Substitutions in a minibinder against GatB/YqeY

The target is GatB/YqeY from Candidatus Saccharibacteria.

Target sequence: MANLKERIQADLKSAMLARDSLKTVTLQGLKAVILNEEVAKNVRDTGLDDIRIEQLIAREIKKRDEAAEMYEQGLNQQSAEKERAEKQILSVYLPDQLGESEIQDIVDSVITELNSEGIKDMGRVIATVKNKTGNKADGAVVAKLVKKRLQ

Starting binder sequence: MTRERLVDIMEEFLDLFEKMEERFLRRARARGDHDPGRILRKLRRLQRRALYMWEAFADEEDRRQ

In silico complex, binder last:
Amino acid sequence: MANLKERIQADLKSAMLARDSLKTVTLQGLKAVILNEEVAKNVRDTGLDDIRIEQLIAREIKKRDEAAEMYEQGLNQQSAEKERAEKQILSVYLPDQLGESEIQDIVDSVITELNSEGIKDMGRVIATVKNKTGNKADGAVVAKLVKKRLQ
Amino acid sequence: MTRERLVDIMEEFLDLFEKMEERFLRRARARGDHDPGRILRKLRRLQRRALYMWEAFADEEDRRQ
């Protein structure tokens, strides 16, 4: 299978051939984010692995979520829709996401495994759940469900 | 000129831009600047402008065919 970086590059070329301007700009921006990280970590020779690229993509999606909400609050629906469209383009590169009930099951399992007694253990529980879910779950959703469970 | 050839040319341009961006990043880090965000935003803005210009040119070429 082609790695994620190679897949992104192929999709960029396809978007340019298909005249998909939004996808072209979005994927070129993602490549720039990857380049920045590779230089920062001094791994340009080997490249980032797929897991680290997924982490960058999740971060970029969160930025678009926050921007879309800000544009809605400012009554700029066109800009909000553009941010959501970019998010959708980026989302195809993340692994299949866990549903909320699946995340809740993992949270309950971790709480039992760690013998957690309440709010004082929240940080440990969140960290352990995030380690198990990886990029299949939004960290904010994990934190929300852990907090709710340990209240 | 075909769309495929236009895309190939733009890919070569973007590769050169990437090399230039990499050089700027490495120089910033050598100076101890671990977050050169302002320079990177300017470079990405230039890159976006180049992509828009290429799209406009490619659309014009398509109409001639």

All structures and effects on binding here are a prediction model's presumably sensible guesses, and none has been measured.

1. With the starting binder as the template, Arg3 to Lys and Glu21 to Gln are predicted to be tolerated, with no real change. In the binder's first helix, Lys3 gives up arginine's hydrogen bond to the backbone of target Met16 and only grazes target Leu17. Gln21 stays against target Leu35 and adds a hydrogen bond to the backbone of target Ala32. These effects may cancel, or both may be small. The template stays as it is.

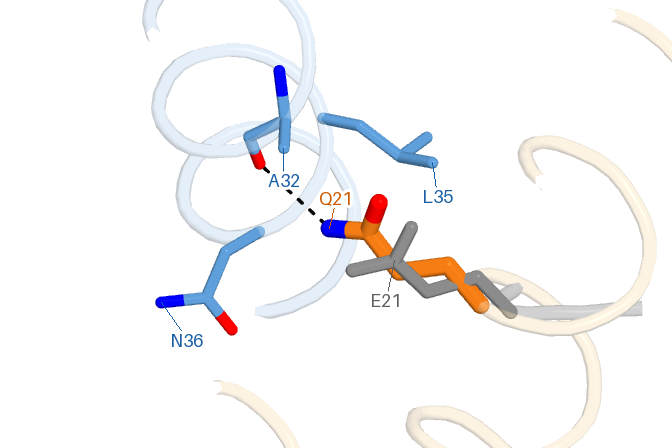
Glu21 to Gln, with the old side chain in gray, the new one in orange, and target Ala32, Leu35 and Asn36 in blue. Throughout, dashed lines are the polar contacts of just the one model drawn; the text follows the consensus of the predictions, so the two can differ.

2. Glu11 to Lys with Glu21 to Lys gives a far poorer predicted binder. In the template, Glu11 forms a salt bridge with target Lys13 and rests on target Met16, while Glu21 lies against target Leu35. The mutant cannot be placed reliably, so its contacts are unknown. Putting a positive charge beside the target's lysine is a plausible part of the problem.

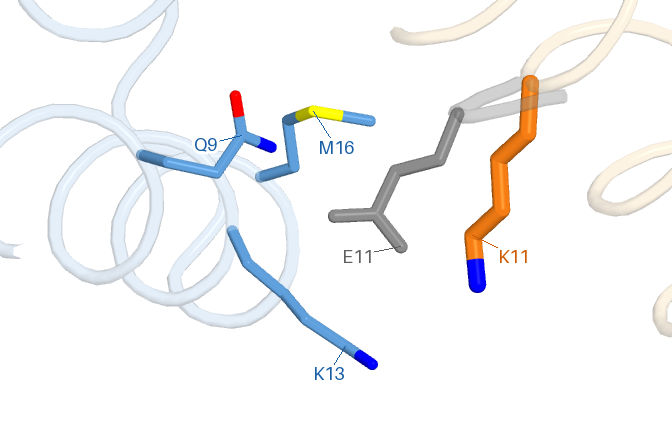
Glu11 to Lys, overlaid on the template's pose, near target Gln9, Lys13 and Met16.

3. When Glu11 to Tyr, Glu21 to Ile and Trp54 to Met are combined, the modelled interaction gets weaker. Tyr11 reaches target Leu12 but loses the salt bridge to target Lys13 and the contact with target Met16. Ile21 still meets target Leu35. In the binder's second helix, Met54 also lets go of target Met16, so uncovering that hydrophobic side chain at two points may explain the loss.

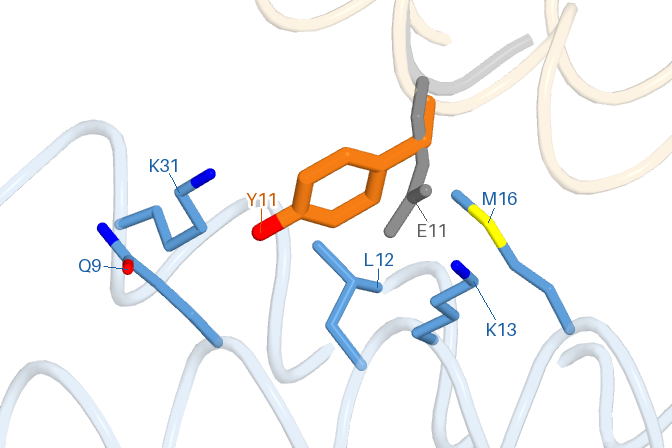
Glu11 to Tyr among target Gln9, Leu12, Lys13, Met16 and Lys31.

4. The combination of Glu4 to Trp, Arg29 to Leu and Arg48 to Trp is computed to be unfavorable. Trp4 settles against target Lys13 and Leu17, and Trp48 against target Val25. Leu29 keeps target Val39 but cannot make arginine's hydrogen bond to the backbone of target Ala40, and binder Gln47 and Leu51 both leave target Gln28. The added aromatic surface apparently fails to repay these losses.

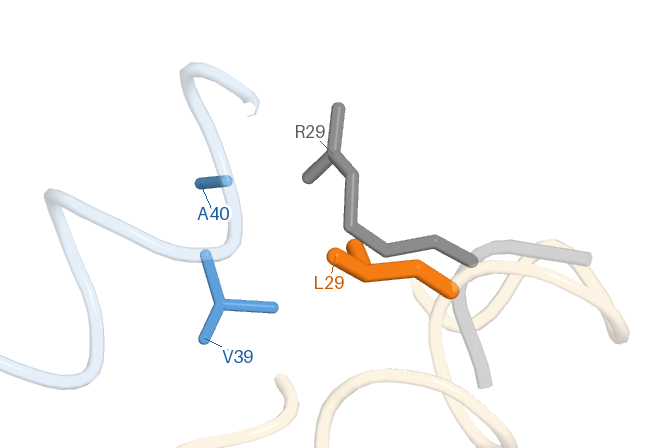
Arg29 to Leu beside target Val39 and Ala40.

5. Arg3 to Tyr, Glu11 to Lys and Arg29 to Glu together bring a predicted loss. Tyr3 preserves arginine's packing and its hydrogen bond to the backbone of target Met16, which makes the other two substitutions likelier causes. Lys11 still touches target Met16 but cannot pair with target Lys13, and the shorter, acidic Glu29 no longer holds target Val39 or Ala40.

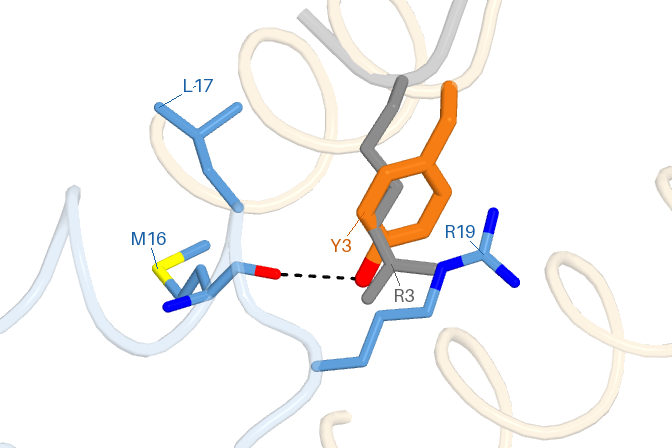
Arg3 to Tyr beside target Met16, Leu17 and Arg19.

6. Pairing Glu11 to Arg with Leu14 to Thr is predicted to be severely damaging. No dependable pose emerges, leaving only the old contacts as a guide. Arginine puts a like charge where Glu11 paired with target Lys13, and threonine may be too short to replace Leu14 against target Gln28. Every mutant so far with a basic residue at binder position 11 fares worse, though each carries other substitutions too.

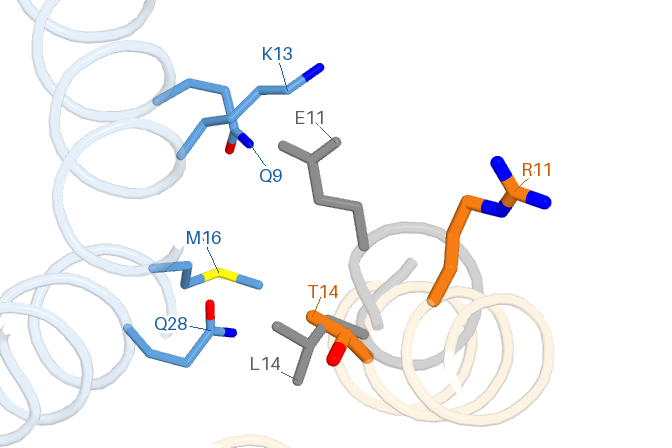
Glu11 to Arg and Leu14 to Thr, overlaid on the template's pose, with target Gln9, Lys13, Met16 and Gln28.

7. Arg3 to Lys on its own leaves the modelled interaction essentially unchanged. The hydrogen bond to the backbone of target Met16 disappears again, and the lysine only brushes target Leu17 and Arg19. Binder Leu14 picks up target Met16, while binder Ala58 replaces Asp62 in packing against target Arg19. The contacts of Arg3 thus appear dispensable or easily compensated. The starting binder remains the template.

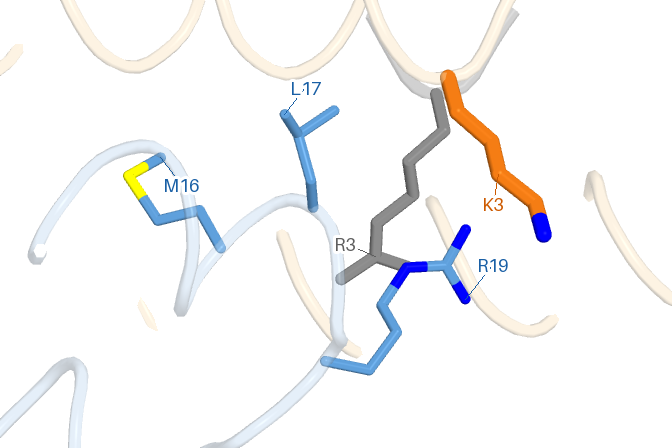
Arg3 to Lys near target Met16, Leu17 and Arg19.

8. The mutant carrying Glu21 to Ala and Arg29 to Tyr is a better predicted binder. Tyr29 retains contact with target Val39 and Ala40, and exchanges arginine's backbone hydrogen bond for packing and a hydrogen bond with target Asn36. A ring with a polar tip seems suited to this small hydrophobic patch bordered by an amide. Ala21 largely withdraws from target Leu35, and its share in the result cannot be separated. This mutant becomes the template.

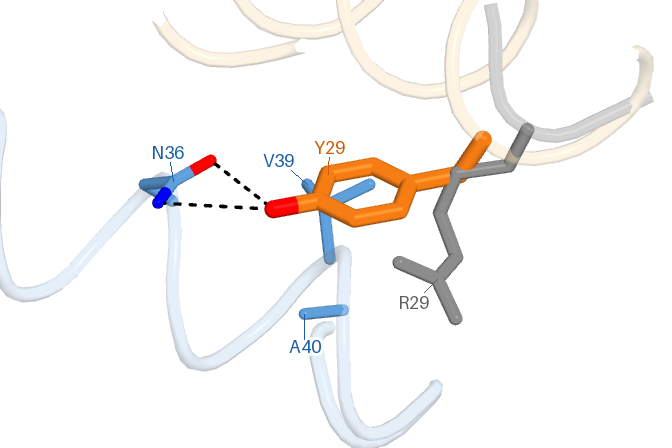
Arg29 to Tyr with target Asn36, Val39 and Ala40.

9. With Leu25 to His alone, the modelled interaction gets weaker. Leu25, one helical turn from binder Tyr29, nestles among target Leu35, Asn36 and Val39. Histidine keeps only the valine, and Tyr29 loses its hydrogen bond to target Asn36. A polar ring is probably a poor match for this mostly hydrophobic surface, so the template keeps its leucine.

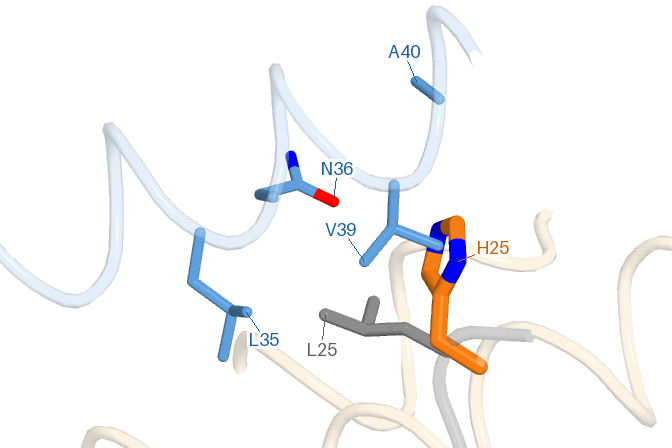
Leu25 to His facing target Leu35, Asn36, Val39 and Ala40.

10. Glu55 to Phe, in the second helix, is predicted to be advantageous. Glutamate offers a hydrogen bond to target Ser21, whereas the phenyl ring spreads across target Arg19, Asp20, Ser21 and Thr24, where a loop runs into a helix. Binder Leu51 and Tyr52 also gain contact with target Gln28 and Val25, respectively. The broader packing seems to outweigh the loss of salt bridges from binder Glu11 and Asp59. As the only substitution, Phe55 earns the credit, and it joins the template.

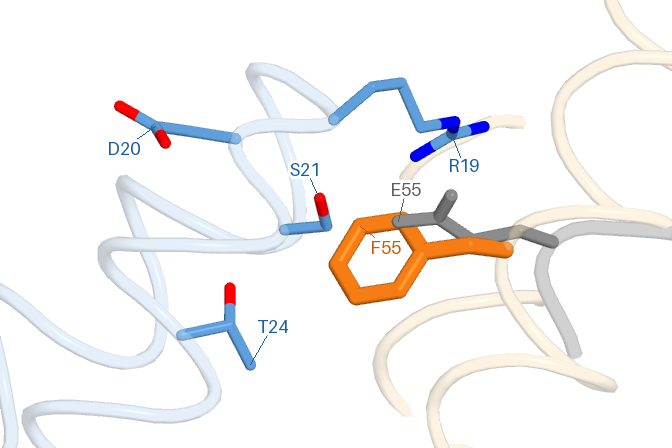
Glu55 to Phe with target Arg19, Asp20, Ser21 and Thr24.

11. Asp8 to Glu, Ala28 to Gly and Glu61 to Ile are together computed to be neutral. Asp8 only skims target Lys13 in this template, and Glu8 makes no lasting contact. Binder positions 28 and 61 have no steady partner on the target before or after. The substitutions presumably lie too far toward the margins to matter, and none is kept.

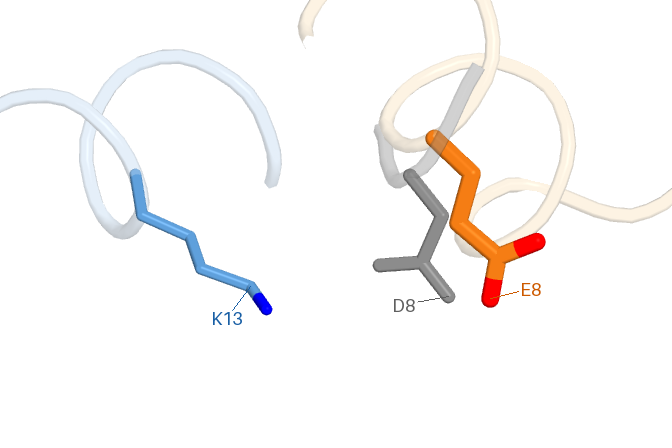
Asp8 to Glu near target Lys13.

12. Leu6 to Met plus Phe55 to Tyr yields a poorer predicted binder. Either residue at binder position 6 scarcely reaches target Arg19. Tyr55 adds a hydrogen bond to target Thr24 but leaves target Asp20, while binder Leu51 and Trp54 come away from target Gln28 and Met16. Accommodating the hydroxyl may disturb the seating of the second helix, although an effect of Met6 cannot be excluded.

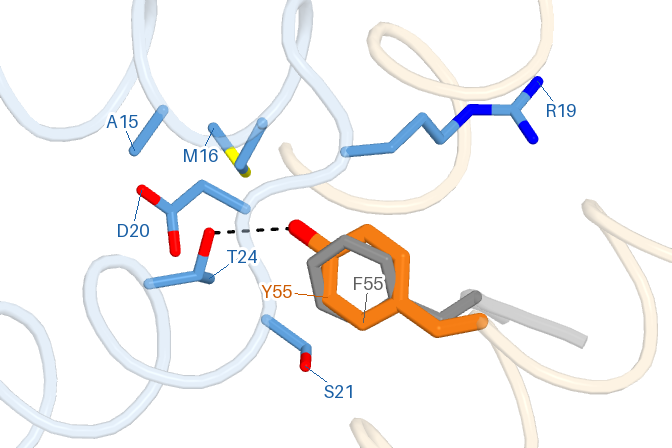
Phe55 to Tyr amid target residues including Arg19, Asp20, Ser21 and Thr24.

13. Glu11 to Asp and Asp62 to Thr are jointly predicted to be damaging. Asp11 forms a salt bridge with target Lys13 but, being one carbon shorter, lacks glutamate's packing against that lysine and target Met16. Thr62 turns a salt bridge with target Arg19 into a hydrogen bond, and binder Trp54 slips off target Met16. Charge pairing at position 11 is not enough here, which suggests that covering the methionine matters too.

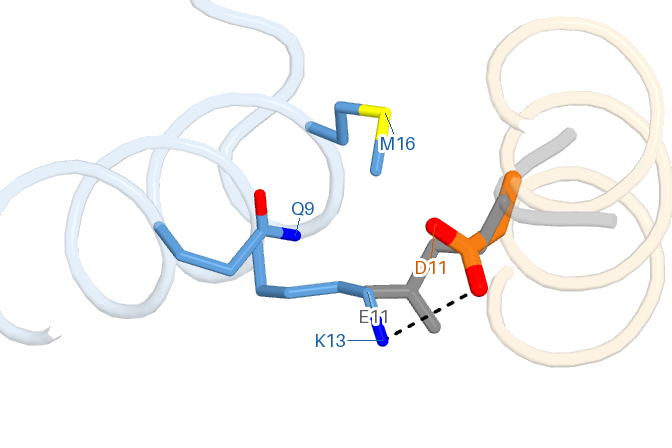
Glu11 to Asp beside target Gln9, Lys13 and Met16.

14. Trp54 to Leu with Phe55 to Ser produces a large predicted loss. Leu54 fails to hold target Met16 as the tryptophan does. Ser55 makes a hydrogen bond to target Ser21, much like the original glutamate, but surrenders the ring's packing on target Arg19, Asp20, Ser21 and Thr24. Removing two adjacent aromatic side chains probably leaves this end of the helix with too little surface to bury.

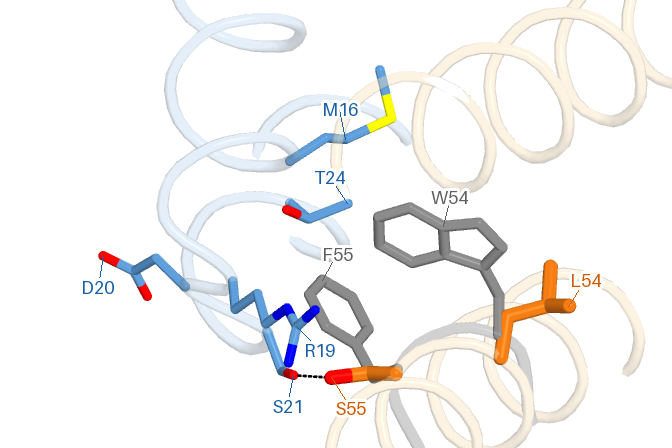
Trp54 to Leu and Phe55 to Ser with target Met16, Arg19, Asp20, Ser21 and Thr24.

15. Leu14 to Tyr, Leu51 to Lys and Tyr52 to Asn are predicted to be tolerated as a group, with no clear gain or loss. The binder shifts on the target. Tyr14 leaves target Gln28, spans target Gln9, Leu12, Lys13 and Met16, and forms a hydrogen bond with target Lys31. Lys51 also leaves target Gln28 and bonds to target Ser21, while Asn52 loses target Val25. The new contacts appear only to replace the old ones, and the template is retained.

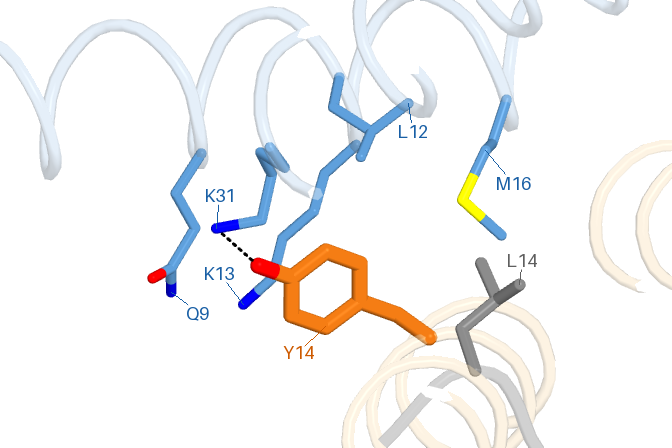
Leu14 to Tyr, with the template overlaid on the new pose, among target Gln9, Leu12, Lys13, Met16 and Lys31.

16. With Glu11 to Leu, Glu18 to Ser and Leu25 to Phe, the modelled interaction gets stronger. Leu11 keeps contact with target Lys13 and Met16 and adds target Leu12, consistent with a site that rewards hydrophobic packing. Ser18 gives up salt bridges to target Lys31 and Arg44. Phe25 lays a larger nonpolar surface on target Leu35, Asn36 and Val39, and binder Leu40 and Leu43 gain target Val33 and Ala32. Improved packing plausibly outweighs the lost charge pairs, but no single substitution can be credited. All three enter the template.

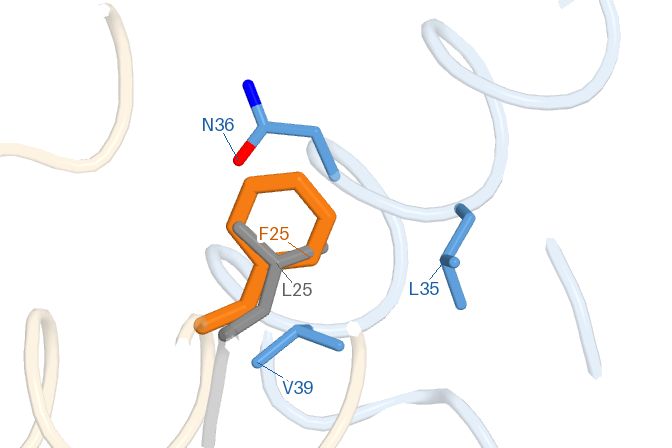
Leu25 to Phe facing target Leu35, Asn36 and Val39.

17. The set of Arg3 to Gly, Arg48 to Tyr and Asp62 to Pro is computed to be strongly unfavorable. Gly3 hardly meets the target, and Tyr48 simply takes over arginine's contact with target Val25. Pro62 loses the salt bridge to target Arg19, and farther away binder Phe25 lifts off target Leu35 and Asn36. Glycine and proline both tend to destabilize helices, which may add to the damage.

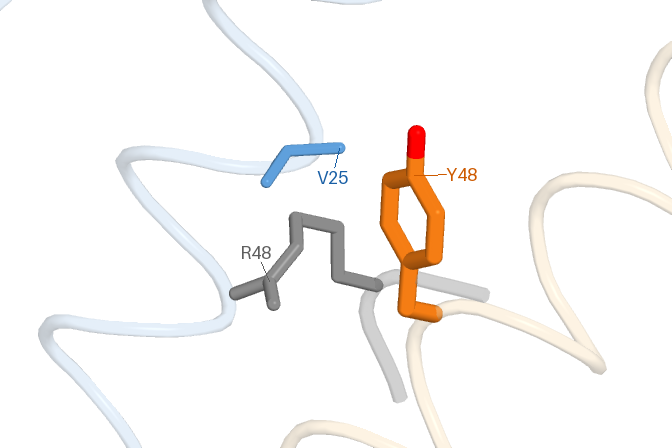
Arg48 to Tyr next to target Val25.

18. Arg3 to Pro, Met10 to Phe and Glu22 to Val make a poorer predicted binder. Pro3 has only a glancing contact with target Leu17, and Phe10 rests on target Met16 as methionine does. Val22 keeps target Leu35 and adds target Val39 but forfeits the salt bridge to target Arg44. Binder Glu4 also loses its salt bridge to target Lys13, and Phe25 again leaves target Leu35 and Asn36. These losses are the likely cause, and the template is unchanged.

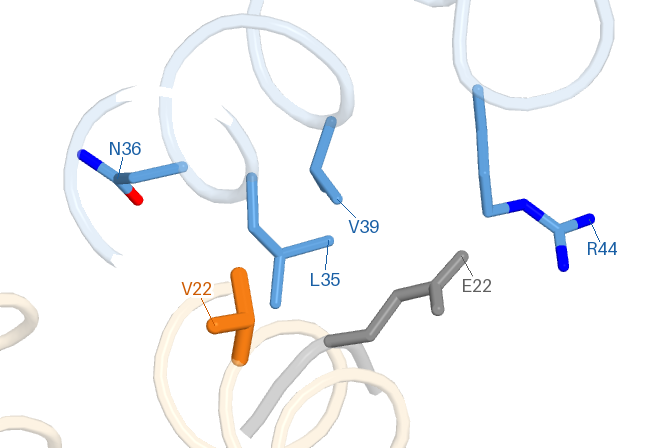
Glu22 to Val with target Leu35, Asn36, Val39 and Arg44.

The best design overall is mutant 16, a far better predicted binder than the start, with a confidently modelled interface. It carries Glu11 to Leu, Glu18 to Ser, Glu21 to Ala, Leu25 to Phe, Arg29 to Tyr and Glu55 to Phe.

Final binder sequence: MTRERLVDIMLEFLDLFSKMAERFFRRAYARGDHDPGRILRKLRRLQRRALYMWFAFADEEDRRQ

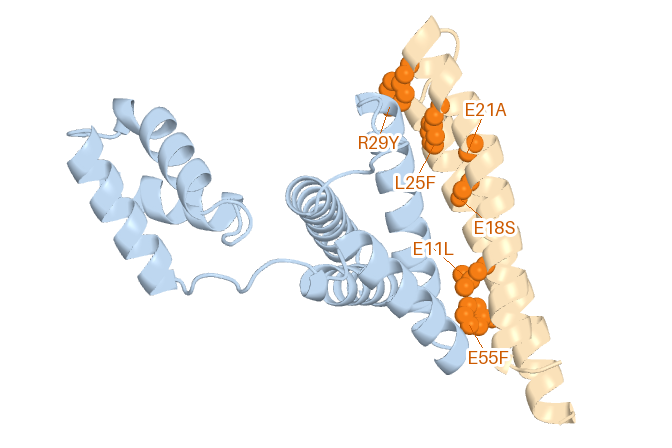
The whole final complex, with the target in pale blue, the binder in pale orange, and side chains that differ from the start as orange spheres.

Against this target, the predictions favor well-fitted hydrophobic and aromatic side chains in three areas. Around target Leu12, Lys13 and Met16, they favor a medium-sized nonpolar residue such as leucine at binder position 11, with binder Val7, Met10 and Trp54 helping to cover the methionine. Over target Leu35, Asn36, Val39 and Ala40, they favor phenylalanine or leucine at binder position 25 and tyrosine at 29. Along target Arg19 to Thr24, they favor phenylalanine at binder position 55, the only predicted gain traced to a single substitution.

Between these areas, binder Leu14, Gln47 and Leu51 hold target Gln28, and binder Leu40 and Leu43 cover target Ala32. Acidic binder residues complement the surrounding positive charges: Glu4 and Asp8 pair with target Lys13, Glu22 with target Arg44, and Asp62 with target Arg19. Small side chains are acceptable at binder positions 18 and 21.

The predictions argue against histidine at binder position 25. Less directly, because the evidence comes from combined substitutions, they also disfavor basic residues, aspartate or tyrosine at 11, smaller replacements for Trp54, serine or tyrosine at 55, removal of the acids at 22 and 62, and glycine or proline near the binder's ends. An extra hydrogen bond or salt bridge seldom makes up for lost packing in these models.